User: How does this starting minibinder sit on the bacterial flagellar protein FlgN?

Target: MKSVRGEFVRKLGCLRLELQHLEESLRTNNLSGIEDQSRSIQDLLLDLVKQQRKLTRAEQLSLRPRFASLREDALHSLEVARRILDDSLEAMLVLVKSVQETSGYGRDAQGTSIMVDRKA

Starting binder: MKSKISVSVLVSDLVRLYRLIKRSDGSPFLRKKLFKIYDLLKKFFNRFLDRIRKGKKILEPYFDDDDDDEELDRLVREVE

In silico complex, binder last:
């Protein structure tokens, strides 16, 4: 309990390490790493936000710049990961549609299974 | 690195099969294999995307901390 600050700082270190791993996975197209590190980062962010509330006001002020900086970096990297995954899925759909056109069309060209959502 | 080959290999296989089919009027077998690999990758990628979206959605109330950060800044000045 007295180590709430210590645990928060430790988890900030964990978040930084996972960010470095995610950035490497993004650079090397390690899709399994992207999934694993993105999940770990999201879990760490949520945990850190909850633990921040257990800190004293003085501790919050002292640590806020570090947490805010890492949080922004993590959100940015997660958005990059999302964009890469979206782009990859769309590129693969284009390839598949091209093959379907040369073998026949209609039934197999139903990209609507993914594009039902208006956001993507 | 060394063992995460299933997804990356599937992407590579998809691209290779696509190139083979385009170059040489690919057989129904090759096309069927391509579609199967795509279906697996689509499910895998959709799981990734869903996890990212759910995480952002869960964290979103805490990201409105921009207002909370301003509130904290005011509180900091009062404490100082």
């Amino acid at each position: 309990m007295k180590s709430v600050r210590g645990e928060f700082v430790r988890k900030l270190g964990c978040l930084r390490l996972e960010l470095q791993h995610l950035e490497e996975s993004l650079r090397t197209n390690n899709l399994s790493g992207i999934e694993d590190q993105s999940r770990s980062i999201q879990d760490l962010l949520l945990d850190l936000v909850k633990q921040q509330r257990k800190l004293t006001r003085a501790e919050q002020l002292s640590l806020r710049p570090r947490f805010a900086s890492l949080r922004e970096d993590a959100l940015h990297s997660l958005e990059v990961a999302r964009r890469i995954l979206d782009d990859s899925l769309e590129a693969m759909l284009v390839l598949v549609k091209s093959v379907q056109e040369t073998s026949g069309y209609g039934r197999d060209a139903q990209g609507t299974s993914i594009m039902v959502d208006r956001k993507a | 690195m060394k063992s995460k080959i299933s997804v990356s290999v599937l992407v590579s296989d998809l691209v290779r099969l696509y190139r083979l089919i385009k170059r040489s009027d690919g057989s129904p077998f090759l096309r069927k294999k391509l579609f199967k690999i795509y279906d697996l990758l689509k499910k895998f990628f959709n799981r990734f995307l869903d996890r990212i979206r759910k995480g952002k959605k869960i964290l979103e109330p805490y990201f409105d901390d921009d207002d909370d950060d301003e509130e904290l800044d005011r509180l900091v000045r009062e404490v100082e």

Reply: All structures and outcomes here are computed, not measured. The binder's second helix does most of the touching, laying Phe35, Tyr38, Phe45 and Leu49 along a hydrophobic stripe from target Leu85 to Val99, with the first helix alongside. Binder Ile58, Leu59 and Tyr62 cover another patch at target Leu45, Leu46 and Val49.

User: Quick sanity check on K4P+F48I: gain, loss, or wash?

Reply: A predicted gain, so this becomes the parent, the design the next step builds on. Position 4 has no lasting contact either way. Binder Phe48 lies against target Glu35 and Leu85, whereas Ile48 meets Ile34, Ser38 and Leu85, and binder Phe44 gains target Leu31 and Ile34. The smaller side chain may let the helices nest better, though neither mutation is tested alone.

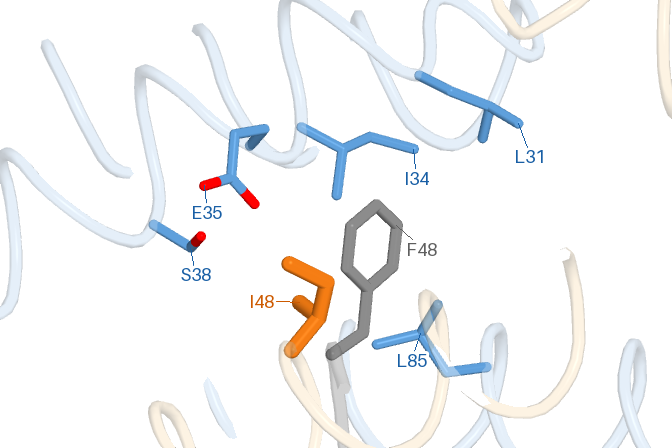
F48I near target Ile34, Ser38 and Leu85, with the old side chain gray, the new one orange and target residues blue. In every panel, a dashed line is a polar contact in that particular model; the text counts only contacts that most of the models share.

User: True or false: relative to the parent, V7I+F44V+K56E would favor binding.

Reply: False; predicted binding is far worse, with no reliable pose. Valine shortens binder Phe44, which covers target Leu31, Ile34 and Glu35, and glutamate puts a like charge where binder Lys56 pairs with target Glu79. Either could hurt, as could enlarging binder Val7 beside target Leu31.

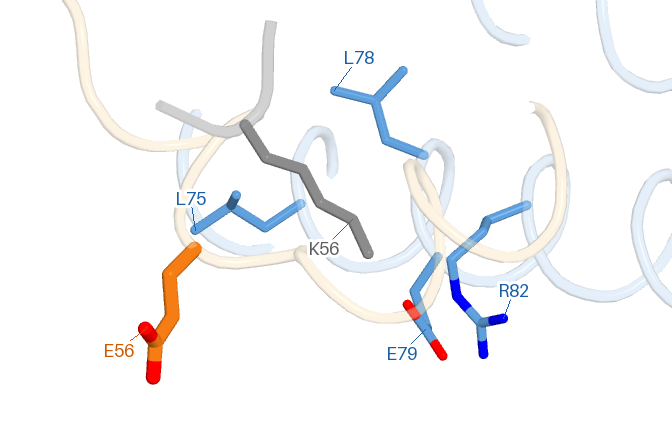
K56E overlaid on the parent's pose, near target Glu79 and Arg82.

User: Predict the consequence of S6T for target engagement.

Reply: Probably no change. Neither serine nor threonine keeps a contact here, so the extra methyl group seems to have nothing to offer. The parent stays.

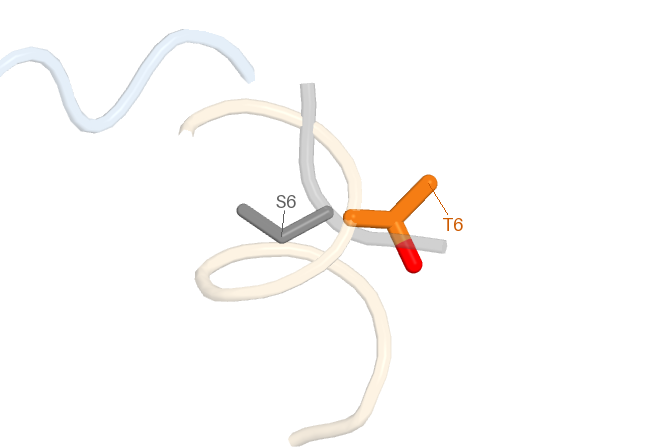
S6T, with no target residue close enough to draw.

User: Is L41V+N46K a gain, loss, or wash?

Reply: A predicted wash, so it is left behind. Binder Val41 still reaches target Met92, as leucine does. Lys46 rests against target Leu89, which asparagine only grazes, without evident net benefit.

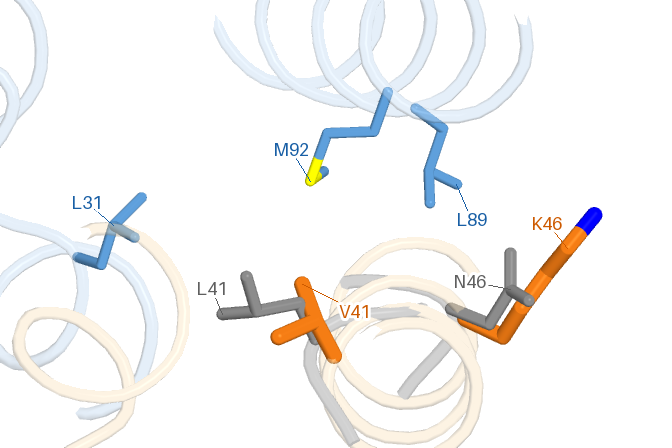
L41V+N46K near target Leu89 and Met92.

User: True or false: K22M+R51K+Y62G would favor binding.

Reply: False; the prediction is far worse, and no placement is convincing. In the parent, binder Arg51 forms a salt bridge with target Glu35 and hydrogen bonds to its backbone and to Ser38, a network lysine may not reproduce. Glycine removes binder Tyr62's ring from target Val49, Gln52 and Phe67. Binder Lys22 hardly reaches the target, making the other two likelier causes.

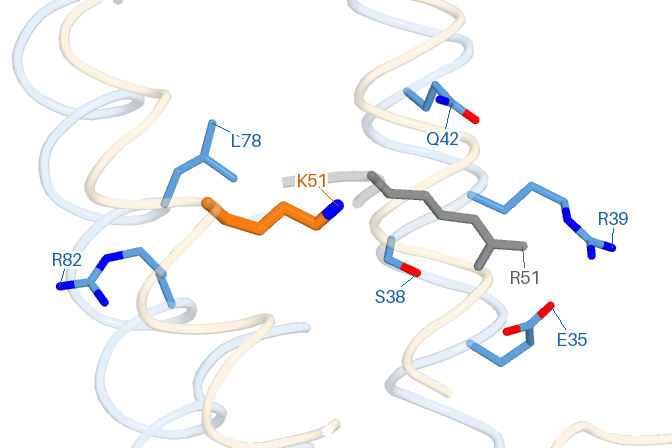
R51K overlaid on the parent's pose, near target Glu35, Ser38 and Arg39.

User: What would I37T+I58M+E80L do to engagement?

Reply: Probably nothing, although the pose shifts. Binder Met58 covers target Leu45 and Leu46 just as isoleucine does, and positions 37 and 80 make no stable contact. The parent stays.

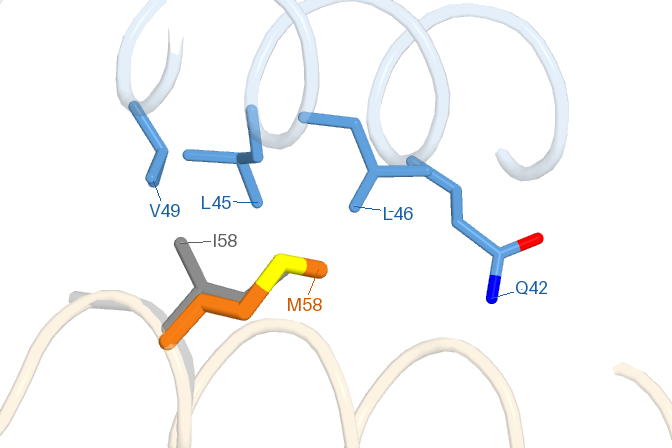
I58M near target Leu45 and Leu46.

User: Quick check on R47K+E60A: gain, loss, or wash?

Reply: A wash in the predictions, and it is not kept. Binder Lys47 preserves arginine's salt bridge to target Glu35. Position 60 hydrogen bonds to target Arg71 through its backbone, which alanine can do too.

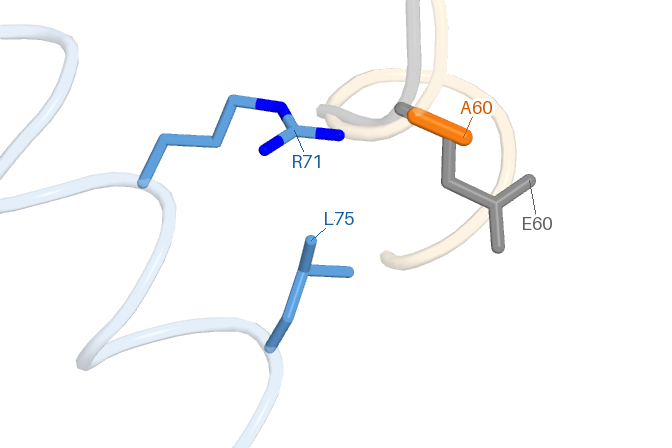
E60A near target Arg71 and Leu75.

User: True or false: I48F+Y62L+R77K would favor binding.

Reply: False; it is predicted to disfavor binding. With Phe48 back, binder Phe44 loses target Leu31, Ile34 and Glu35, suggesting that the two rings crowd each other. Binder Leu62 keeps tyrosine's packing but trades a hydrogen bond to target Gln52 for a backbone one to Arg71. Position 77 stays out of contact.

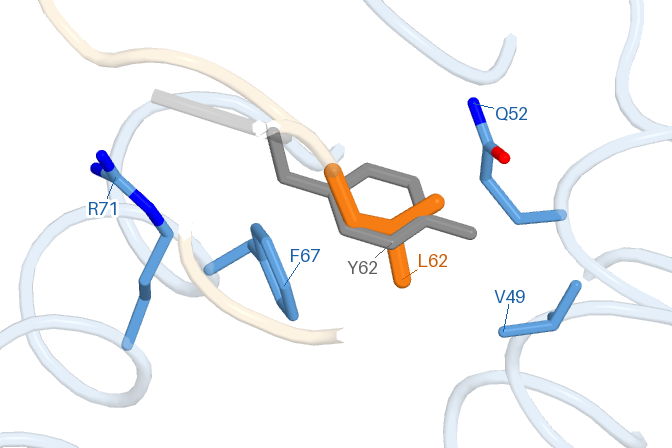
Y62L near target Val49, Gln52, Phe67 and Arg71.

User: Predict how L49I+D68N affects engagement.

Reply: Probably no change, so the parent stands. Binder Ile49 keeps target Leu85 while exchanging Arg82 for Asp86. Asn68 gives up aspartate's salt bridge to target Arg64, so that pair seems dispensable, or is offset by the first helix's new contacts with target Asn29.

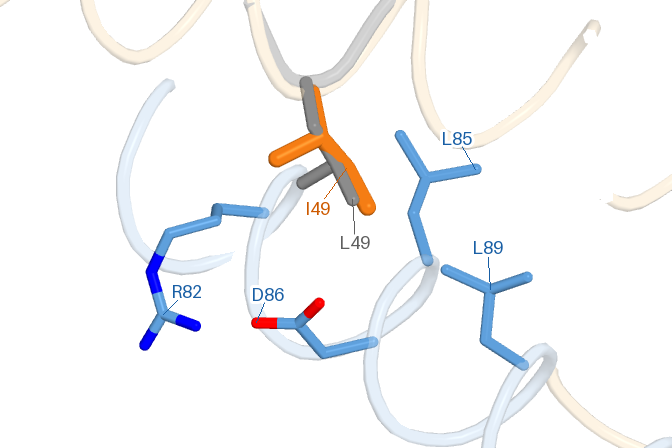
L49I near target Arg82, Leu85 and Asp86.

User: Gain, loss, or wash for Y18L+R51V+K54L?

Reply: A predicted loss, in a different pose. Binder Leu18 lacks tyrosine's contacts with target Leu95 and Val99. Val51 cannot make arginine's polar network and lands by target Leu15, Leu70 and Ala74, while Leu54, replacing a lysine that skims target Gln42, meets Leu45 and Leu48. These greasy contacts apparently fail to compensate.

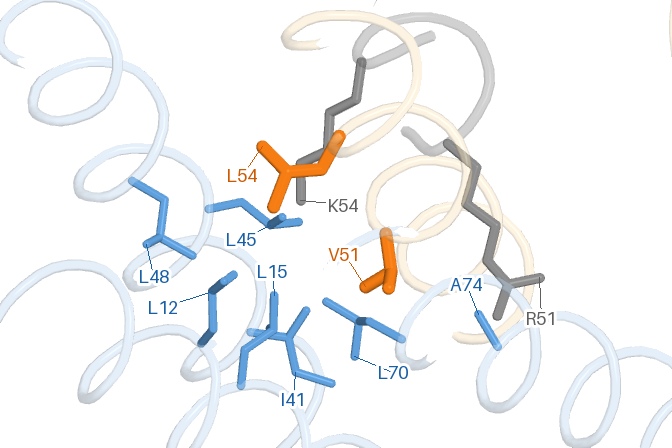
R51V+K54L near target Leu15, Leu45, Leu48 and Leu70, with the old binder overlaid on the new pose.

User: True or false: S6T+L14V+Y62L would favor binding.

Reply: True in the predictions, and this is the new parent. Binder Thr6 now touches target Leu26, Arg27 and Ile84, and binder Val7 moves from target Leu31 to Ile84, Asp87 and Ser88. Val14 adds target Leu95 to Met92, and Leu62 again trades the Gln52 hydrogen bond for one to Arg71. Since S6T alone changes little, the smaller Val14 may help the first helix settle, but its share is not isolated.

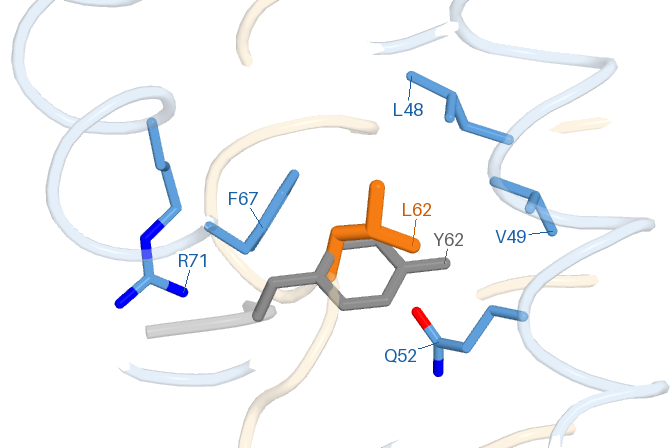
Y62L beside target Leu48, Val49, Gln52, Phe67 and Arg71.

User: Predict the consequence of V14L+Y38F+L62I.

Reply: Probably much weaker engagement. Binder Leu14 loses target Leu95, and Ile62 loses the backbone hydrogen bond to target Arg71. Phe38 lacks tyrosine's hydroxyl but still covers target Met92, Leu93 and Val96. These modest contact changes don't explain so large a drop.

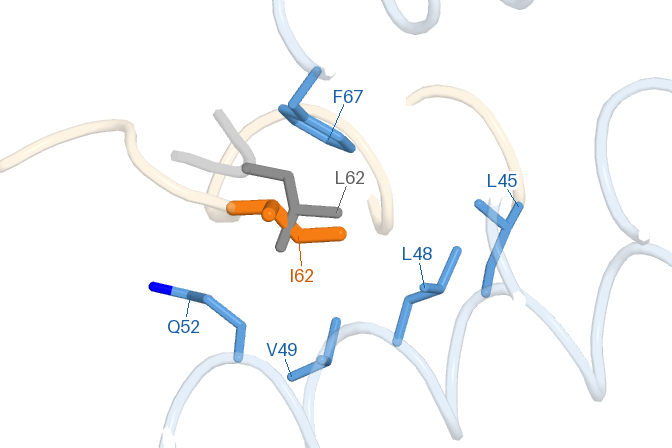
L62I near target Val49, Gln52 and Phe67.

User: Quick check on L34Y+K42M: gain, loss, or wash?

Reply: A large predicted loss, leaving the pose uncertain. Binder Leu34 fits against target Val96 and Val99, where tyrosine may be too bulky or polar. Methionine also removes the charge from binder Lys42, beside target Leu89, and the two effects cannot be separated.

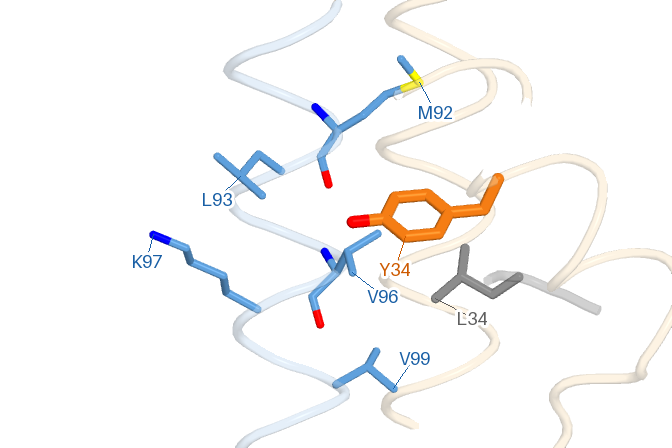
L34Y overlaid on the parent's pose, near target Val96 and Val99.

User: True or false: L72Y would favor binding.

Reply: True, as modelled, and it joins the parent. The contacts don't say why: binder Leu72 only brushes target Arg53, and tyrosine has no consistent partner. An effect on the binder's own third helix is possible.

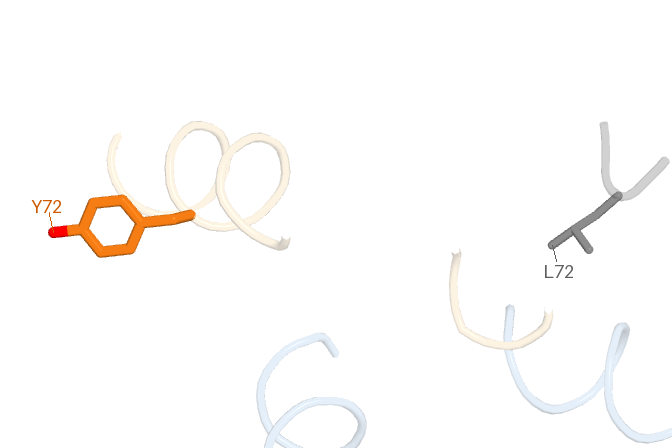
L72Y, with the old binder overlaid on the new pose and no target residue close enough to draw.

User: What should K57L do to engagement?

Reply: Probably weaken it greatly, with no dependable pose remaining. Binder Lys57 has no regular target partner, so lost contacts are no explanation. Replacing a charge with a hydrophobic group might disturb the fold or encourage competing placements.

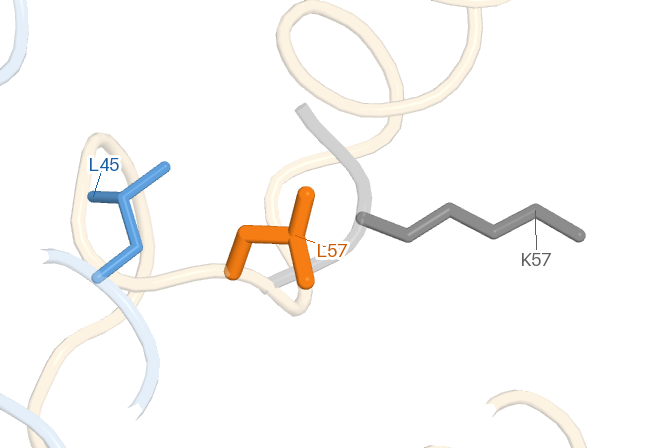
K57L overlaid on the parent's pose, near target Leu45.

User: Is K56E+V76M a gain, loss, or wash?

Reply: A large predicted loss, again without a trustworthy pose. Binder Val76 has no firm contact in the parent, whereas Lys56 lies along target Leu75 and Leu78 and pairs with Glu79. Both variants carrying K56E fare this badly, which suggests charge repulsion, though it never appears alone.

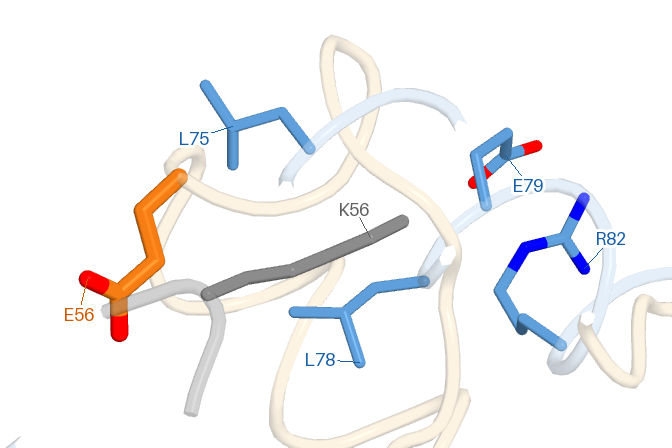
K56E overlaid on the parent's pose, beside target Leu75, Leu78 and Glu79.

User: True or false: F44R+D67Q would favor binding.

Reply: False; predicted binding is far worse, and the binder sits differently. Arg44 makes none of phenylalanine's contacts with target Leu31, Ile34 and Glu35, while position 67 touches nothing steadily either way. Putting a charge on a largely hydrophobic patch is the likelier cause.

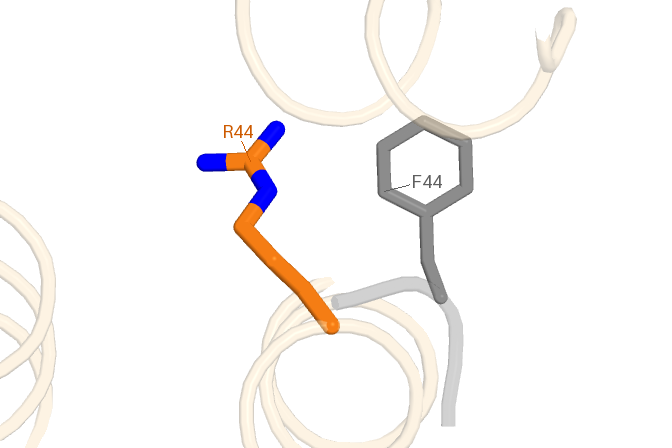
F44R, with the old binder overlaid on the new pose and no target residue close enough to draw.

User: Predict the consequence of L34F+I58M+V76M.

Reply: Probably weaker engagement. Binder Phe34 adds target Leu95 and Val96 to Val99, Met58 adds target Gln42, and position 76 stays clear. However, binder Thr6 and Val7 both lose target Ile84, and Thr6 loses Leu26. The larger ring may displace the first helix, so extra local contact need not help.

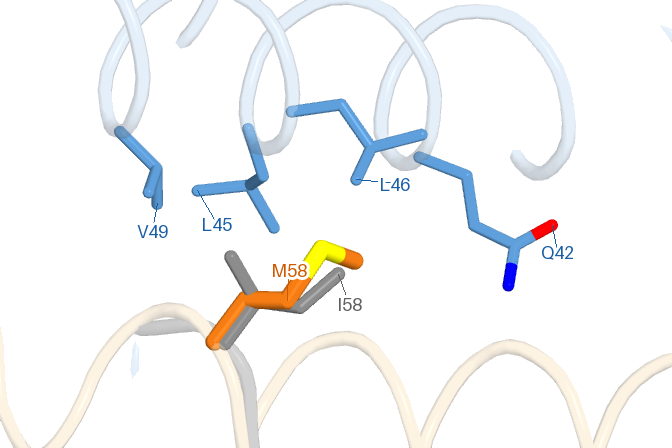
I58M near target Gln42, Leu45 and Leu46.

User: Which design comes out best, and what does this target want?

Reply: The best carries K4P+S6T+L14V+F48I+Y62L+L72Y. Its predicted binding is far better than the start's, and its modelled interface is confident.

Final binder: MKSPITVSVLVSDVVRLYRLIKRSDGSPFLRKKLFKIYDLLKKFFNRILDRIRKGKKILEPLFDDDDDDEEYDRLVREVE

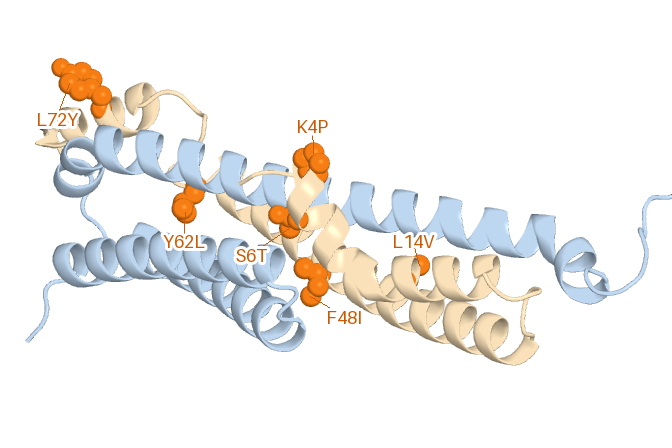
The final complex, with the target pale blue, the binder pale orange and side chains that differ from the start as orange spheres.

The predictions favor broad hydrophobic cover of the target's Leu85 to Val99 stripe, supplied by binder Tyr18, Leu34, Phe35, Tyr38, Phe45 and Leu49. They also favor Phe44 over target Leu31 and Ile34, compact side chains at binder positions 14 and 48, and Thr6 and Val7 against target Ile84. Binder Ile58, Leu59, Leu62 and Phe63 cover the patch around target Leu45, Val49 and Phe67. Among polar contacts, they favor keeping binder Arg51 at target Glu35 and Ser38, and Lys56 at target Glu79.

Conservative swaps at binder positions 41, 47 and 49 appear tolerated. The changes to avoid are aromatics at 34 or 48, a small or charged residue at 44, an acid at 56, and the loss of Arg51, though each is seen only alongside other mutations. The two single mutations that do move the predictions lie off the steady interface, favoring tyrosine at binder position 72 and lysine over leucine at 57.